A phenylalanine sits on a helix of this target, a nucleotidyltransferase domain-containing protein from a Chloroflexota bacterium, with a tyrosine and a tryptophan beside it and charged side chains nearby. The binder facing it is a nanobody.

Target: MIDIAAVRRNLATRAERQLAEREKRRAAAEQAVTAAARRAAPSFPSVRRVFLFGSVIRNNAFRADSDVDVAVEGLGTADYFAIWRAIEEAAPEWTVDVRDITQPSEFADRVRSTGKQIYERVDPTAEG

Starting nanobody: QVQLQESGGGSVQAGGSLTLSCAASGYAFLIRATGWFRQAPGKENEGVAAIRFTTGRVTYADSVKGRFTISRDNAKDTVYLRMNSLKPEDTAIYYCASLARRPEHGKSDIYWGQGTQVTVSS

This is the structural model for those sequences.
């Protein structure tokens, strides 16, 4: 005899645990890469803002094999590789994907509007 | 250890074209992105173009946008810089560089080629 109600309760409890584990991984990735970006960005004077975007900031979207998407505003071509390396060195358990949003674009606008800003340079006087 | 070899440099007249190649060997599968950089006499090194391997996304310096095209041939582990409408101010030593993970500890590092001379005469 199969107790259908007990089977349904057990499946629901498993689903709740799986969602909790996924959220725990997402939060760990978000925290680690936020800290890494905040540590790395001050060494790059042209960098103005840094955002997280993509699955790492969406509930239940981040998989264990997902990249942590990072967007950098104020990034020159020469600094692109250096800041990417610095962030990965400071968050070695996570794969990071660095994108430049310095130039205007629909992508840059979407990141600025829906992303999570994690760094902003305090610029005493910026002309231009 | 990733090793990069540039080729395709030379001398051309203003308005001419050249294509540079950057061939990767030694753990080329560890490369995340490759870019071109240049250094003219008396000037600092400047980034020219870069391509991200996972997405194919490209970035250009403003001074070359519309004239230069970076591309990648996945099957040959080679990145190209097609340079059109060359100007005397494009004269420089051009270097390719790759951001790649080191096999021994997984951290990323930057690997440089030896450079190739491009000379654009008026």
């Amino acid at each position: 005899m199969i107790d259908i109600a007990a089977v349904r309760r057990n499946l629901a409890t498993r689903a709740e645990r799986q969602l909790a584990e996924r959220e725990k991984r997402r939060a760990a990735a978000e925290q680690a890469v936020t800290a890494a970006a905040r540590r790395a960005a001050p060494s790059f004077p042209s960098v103005r803002r840094v955002f997280l975007f993509g699955s790492v900031i969406r509930n239940n979207a981040f998989r264990a094999d997902s990249d942590v998407d990072v967007a950098v505003e104020g990034l020159g071509t020469a600094d692109y590789f250096a800041i990417w390396r610095a962030i990965e060195e400071a968050a070695p358990e996570w794969t990071v994907d660095v994108r430049d949003i310095t130039q205007p674009s629909e992508f840059a606008d979407r990141v600025r509007s829906t992303g999570k800003q994690i760094y902003e340079r305090v610029d005493p006087t910026a002309e231009g | 250890q990733v090793q990069l070899q540039e080729s395709g440099g030379g001398s051309v007249q203003a308005g001419g074209s050249l294509t540079l190649s950057c061939a990767a060997s030694g753990y080329a599968f560890l490369i995340r992105a490759t870019g071109w950089f240049r250094q003219a006499p008396g000037k600092e090194n400047e980034g020219v173009a870069a391509i991200r391997f996972t997405t194919g996304r490209v970035t250009y310096a403003d001074s070359v946008k519309g004239r230069f095209t970076i591309s990648r041939d996945n099957a040959k582990d080679t990145v190209y810089l097609r340079m059109n409408s060359l100007k005397p101010e494009d004269t420089a030593i051009y270097y390719c560089a790759s951001l790649a993970r080191r096999p021994e500890h997984g951290k990323s590092d930057i690997y440089w080629g030896q450079g190739t001379q491009v000379t654009v005469s008026s």

Every structure here is predicted, and every verdict on binding is computed from those structures rather than measured. Residues are numbered sequentially along each chain, not by an antibody scheme. Each mutant is compared with the template, the best design so far.

## Positions 32, 52 and 57

The binder takes R to Y at position 32 in CDR1, and R to L at positions 52 and 57 in CDR2. R32 rests on target W84, forms a salt bridge with E88 and hydrogen-bonds to the V96 backbone. R52 touches target W84 and D97, pairing with the latter's charge, while both R52 and R57 lie near the positive target R99. True or false: this mutant is predicted to bind less tightly than the template?

True, and the template stays. No reliable pose emerges. Lost salt bridges may outweigh any relief from repulsion, but the mutations cannot be judged separately.

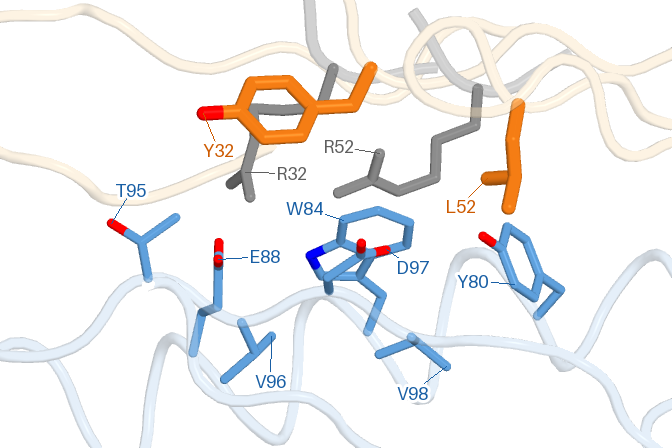
R52L and R32Y near target W84, E88 and D97, with old side chains gray, new ones orange and target residues blue. Throughout, dashed lines are the polar contacts of just the one model drawn; the text goes by what most predictions agree on, which may be fewer bonds.

## Positions 97, 101 and 110

In CDR3 come A to V at position 97, R to N at position 101 and I to D at position 110. A97 grazes target F81, R101 grazes target T95, and I110 lies against target F81 and R85. How would predicted binding shift?

It would likely weaken greatly, and the model cannot place the binder with confidence. One plausible cause is the charged aspartate, costly to bury against an aromatic ring.

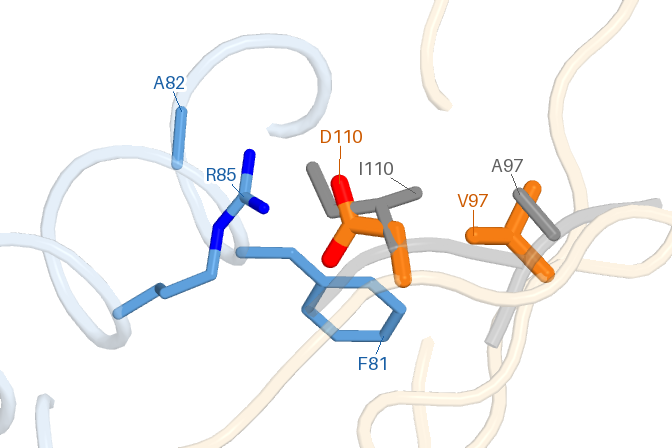
I110D and A97V beside target F81, A82 and R85.

## Position 32

Now R to Y at position 32 comes alone, replacing the arginine that touches target W84, E88 and V96. Would you expect it to destabilise the complex?

Yes, the complex is likely destabilised, and its pose is uncertain. Tyrosine could lie against tryptophan, but it has no positive charge to offer E88, which probably matters here.

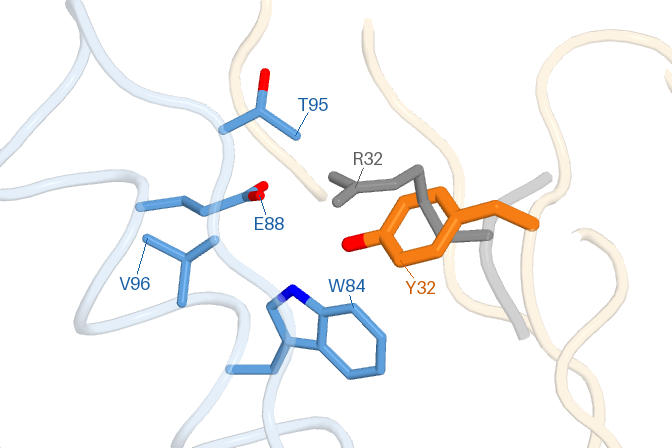
R32Y with target W84, E88, T95 and V96.

## Positions 50 and 108

This mutant has A to K at position 50 in CDR2 and S to E at position 108 in CDR3. A50 sits against target F81, and S108 hydrogen-bonds to target E88. True or false: the predicted grip is looser than the template's?

True, and no dependable pose is found. Lysine may be too long and charged for its place beside F81, and glutamate may repel E88. Either could be responsible.

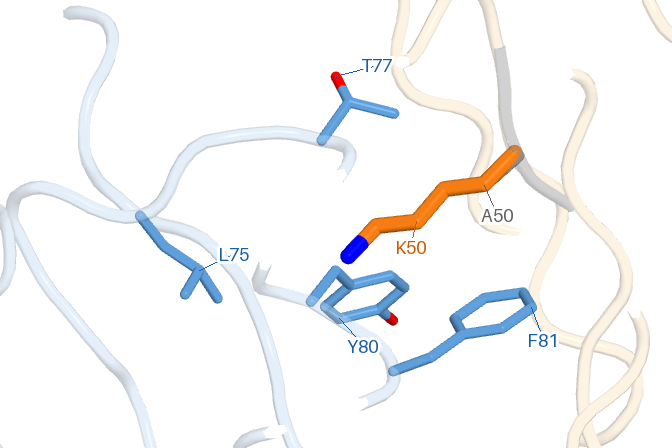
A50K near target T77, Y80 and F81, with the mutant laid onto the template's pose.

## Positions 33, 57 and 97

The mutations are A to F at position 33 in CDR1, R to W at position 57 and A to Y at position 97. A33 contacts target F81, A97 only brushes it, and R57 is near target R99. What would these rings do to predicted binding?

It would likely weaken, with no clear pose. Large rings replacing both alanines may crowd F81.

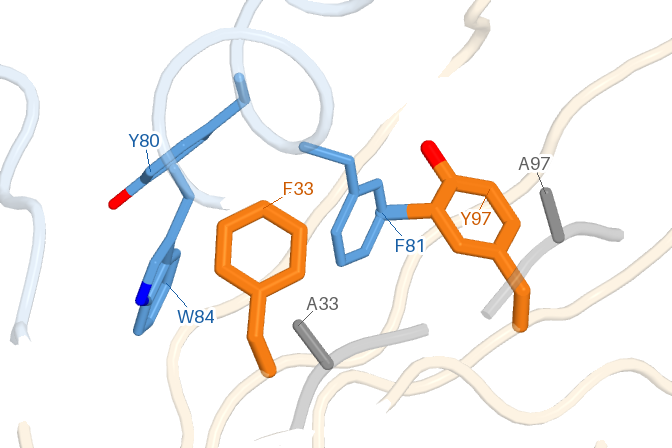
A33F and A97Y around target Y80, F81 and W84.

## Positions 32 and 109

Here the binder takes R to A at position 32 and D to A at position 109 in CDR3. R32 forms a salt bridge with target E88, and D109 with target R85. Would you expect a less stable complex?

Yes, it is likely less stable, and the placement is unreliable. Alanine can sustain neither charge pair, a likely explanation, though each one's share is unknown.

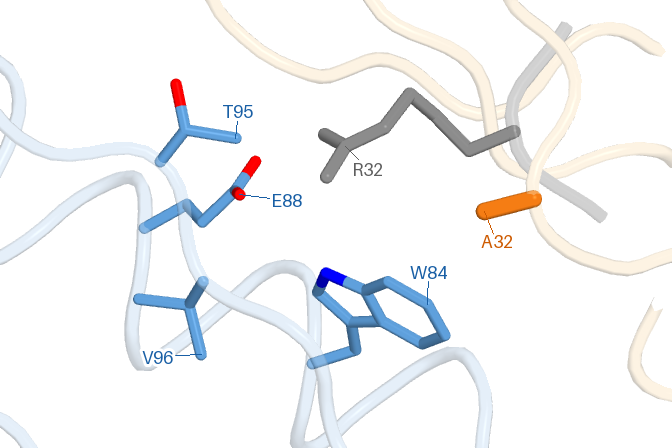
R32A with target W84, E88, T95 and V96.

## Positions 98 and 108

S to L at position 98 in CDR3 joins S to E at position 108. S98 has only slight contact with target F81, while S108 bonds to target E88. True or false: the mutant is predicted to bind less tightly?

True, and by a wide margin, with no trustworthy pose. Both mutants carrying E108 fare badly, which fits repulsion from E88, although neither isolates it.

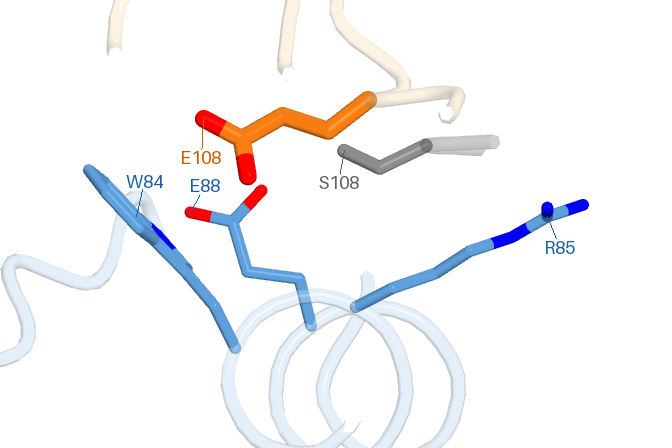
S108E beside target W84, R85 and E88.

## Positions 33 and 35

CDR1 receives A to M at position 33 and G to W at position 35. A33 leans on target F81, and G35 scarcely reaches it. How would predicted binding respond?

It would likely weaken, and the pose is again unresolved. Tryptophan may not fit where there was only glycine, so this says little about methionine itself.

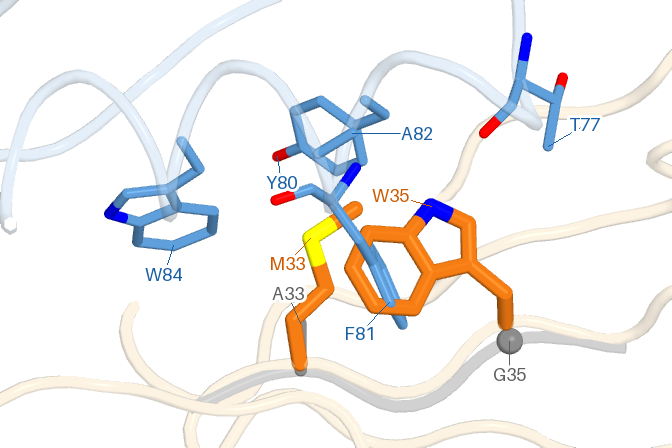
A33M and G35W near target Y80, F81 and W84, with the mutant laid onto the template's pose.

## Position 108

S to N at position 108 replaces the serine bonded to target E88. Would you expect this to destabilise the complex?

No, stability likely stays about the same, so the starting design remains the template. N108 keeps the hydrogen bond, lies against E88 and also bonds to the target's V96 backbone. Another neutral hydrogen-bond donor seems to serve equally well, and the added contacts bring no evident gain.

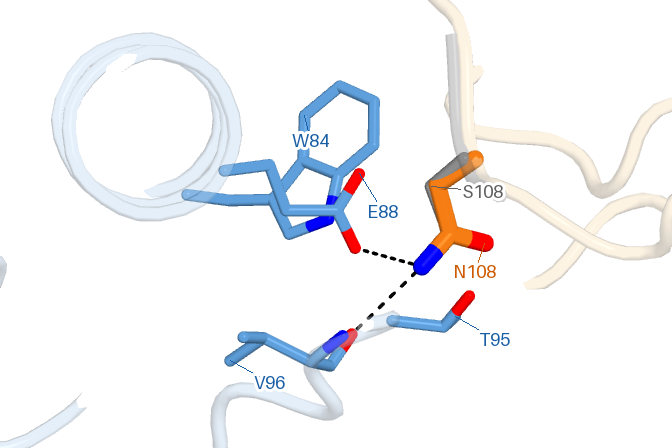
S108N with target W84, E88 and V96, with the old binder laid onto the new pose.

## Position 33

The only mutation is A to L at position 33, where alanine touches target F81. True or false: the mutant is predicted to bind less tightly?

False; it is predicted to bind far more tightly, and it becomes the template. L33 reaches target Y80 as well as F81, probably filling hydrophobic space that alanine leaves empty. The gain comes even though binder R32 loses its salt bridge with target E88 in this model. The earlier phenylalanine and methionine came with other mutations, so they make no clean comparison.

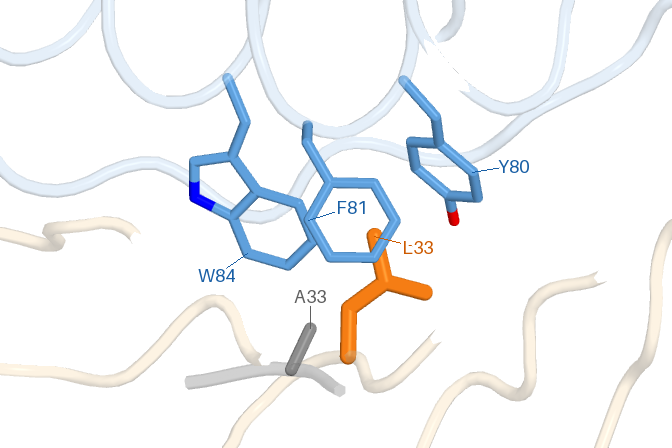
A33L against target Y80, F81 and W84.

## Position 108 again

Next is S to G at position 108. In the new template, this serine hydrogen-bonds to target E88 through both backbone and side chain. How would predicted binding change?

It would likely weaken sharply, leaving no reliable pose, so S108 stays. Glycine removes the hydroxyl and may also loosen the loop. Together with the tolerated asparagine, this suggests that E88 needs a side-chain partner here.

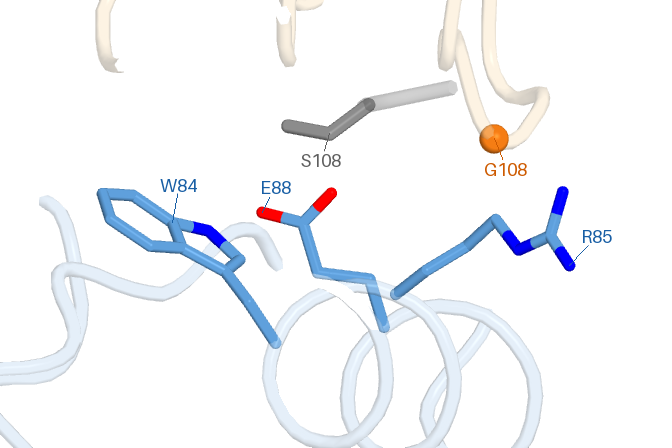
S108G near target W84, R85 and E88, with the mutant laid onto the template's pose.

## Positions 34, 52 and 108

This mutant combines T to M at position 34 in CDR1, R to L at position 52 and S to T at position 108. T34 skims target F81, and S108 bonds to target E88. R52 pairs with target D97, bonds to the V98 backbone and presses on the like-charged R99. Would you expect the complex to be destabilised?

No, it is likely stabilised, and all three mutations enter the template. L52 rests on target W84, T108 keeps a hydrogen bond to E88 while nestling against it, and M34 still only skims F81. Binder A97 also settles onto F81. Better packing and less repulsion may repay the lost salt bridge, though no mutation can claim sole credit. L52 also appeared in the first mutant, but alongside Y32, which is unfavorable alone.

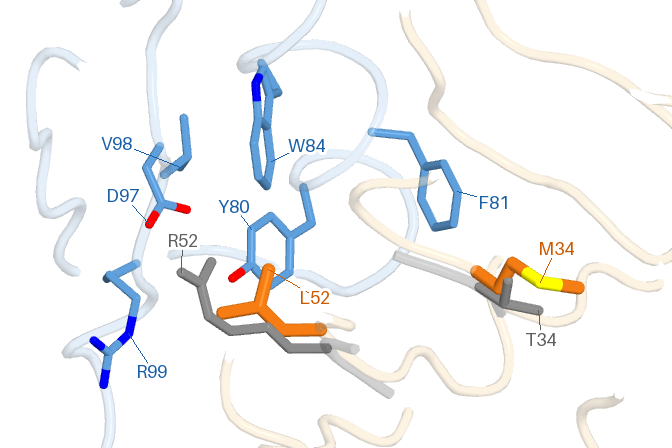
R52L and T34M near target F81, W84, D97 and R99.

## Positions 50, 107 and 108

The binder takes A to N at position 50, K to H at position 107 in CDR3 and T to N at position 108. A50 contacts target F81, K107 has no lasting contact, and T108 bonds to target E88. True or false: predicted binding is weaker?

False; it is roughly equal, and the template is kept. N50 bonds to the target's T77 backbone, H107 bonds to the P92 backbone and touches P92 and T95, and N108 holds E88. Binder R32 and R101 gain salt bridges with target D97 and D67 respectively, while binder T59 leaves target Y80. The new polar contacts may merely offset lost packing and the cost of shedding water.

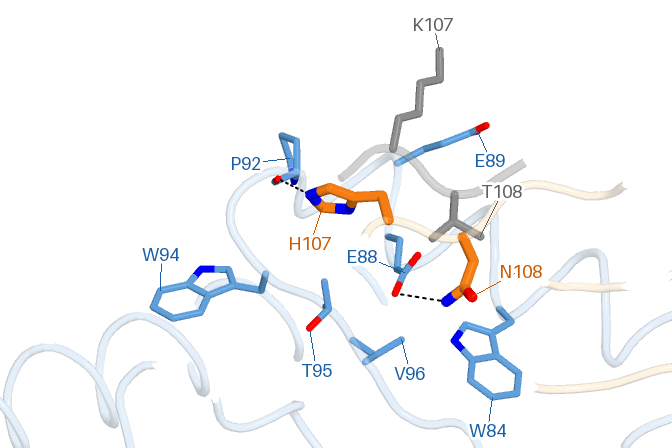
T108N and K107H near target E88, P92 and T95.

## Positions 57 and 98

R to V at position 57 accompanies S to K at position 98. R57 lies near target R99, and S98 hardly meets target F81. How would predicted binding shift?

It would probably strengthen, and both mutations join the template. V57 only brushes R99, and K98 remains marginal to F81. Elsewhere, binder L99 gains contact with target R85, binder R101 bonds to the target backbone at P92 and W94, and binder R32 loses a salt bridge to target D67. Removing repulsion or resettling CDR3 could explain the gain. Earlier replacements of R57 came in unfavorable combinations, so its role remains unisolated.

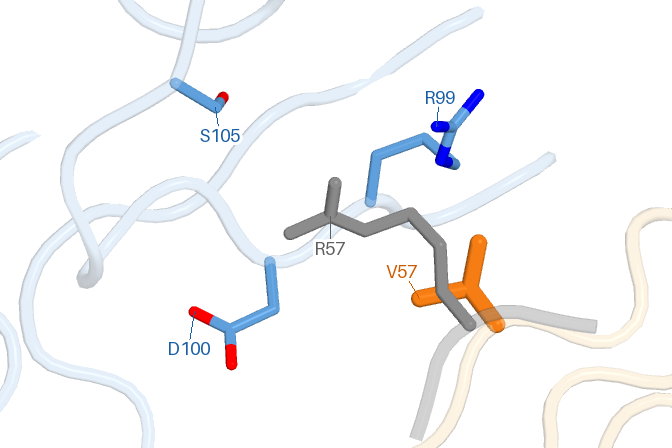
R57V beside target R99, D100 and S105.

## Positions 33 and 35 again

The mutations are L to I at position 33 and G to V at position 35. L33 now lies against target Y80, F81 and W84, while G35 just grazes F81. Would you expect destabilisation?

Yes, the complex is likely much less stable, and no convincing pose appears. Both new residues branch next to the backbone, which may spoil a close fit around F81, though either could be the cause.

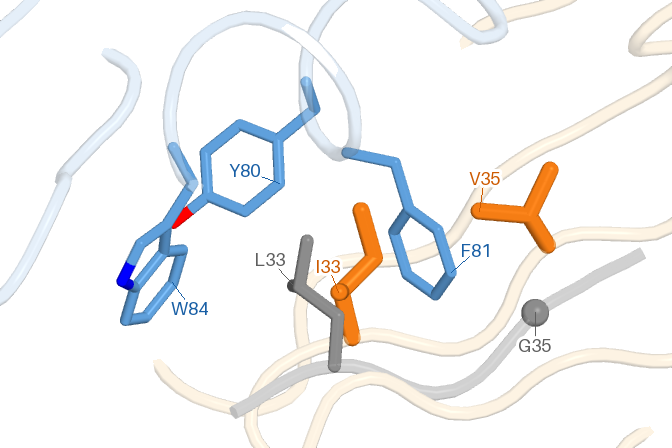
L33I and G35V with target Y80, F81 and W84.

## What the target wants

The best design carries L33, M34, L52, V57, K98 and T108. Its modelled interface is confident, and it is predicted to bind far better than the start.

Final nanobody: QVQLQESGGGSVQAGGSLTLSCAASGYAFLIRLMGWFRQAPGKENEGVAAILFTTGVVTYADSVKGRFTISRDNAKDTVYLRMNSLKPEDTAIYYCAKLARRPEHGKTDIYWGQGTQVTVSS

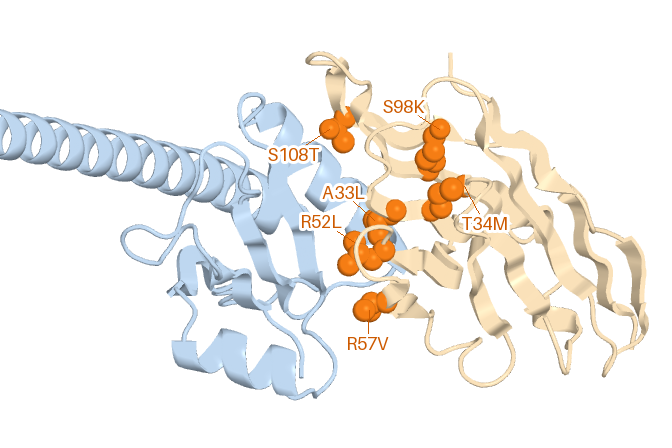
The whole final complex, with the target pale blue, the binder pale orange and side chains that differ from the start as orange spheres.

The predictions favor a snug hydrophobic cover over target Y80, F81 and W84. Binder L33 gives the clearest single gain, and F37, A50, L52, A97, L99 and I110 complete the cover. Around it, they favor matched polar partners: binder R32 for target E88, a salt bridge present in the final model, and a neutral hydrogen-bond donor at position 108. Binder D109 pairs with target R85, T59 bonds to target T77, and R101 holds the target's loop backbone. Uncharged residues at binder positions 52 and 57 appear to suit the neighborhood of target R99.

The predictions disfavor tyrosine at binder position 32 and glycine at 108. With less certainty, because these came in combinations, they also disfavor glutamate at 108, charged residues at 50 or 110, and added bulk at 35 or 97, all close to E88 or F81 of the target.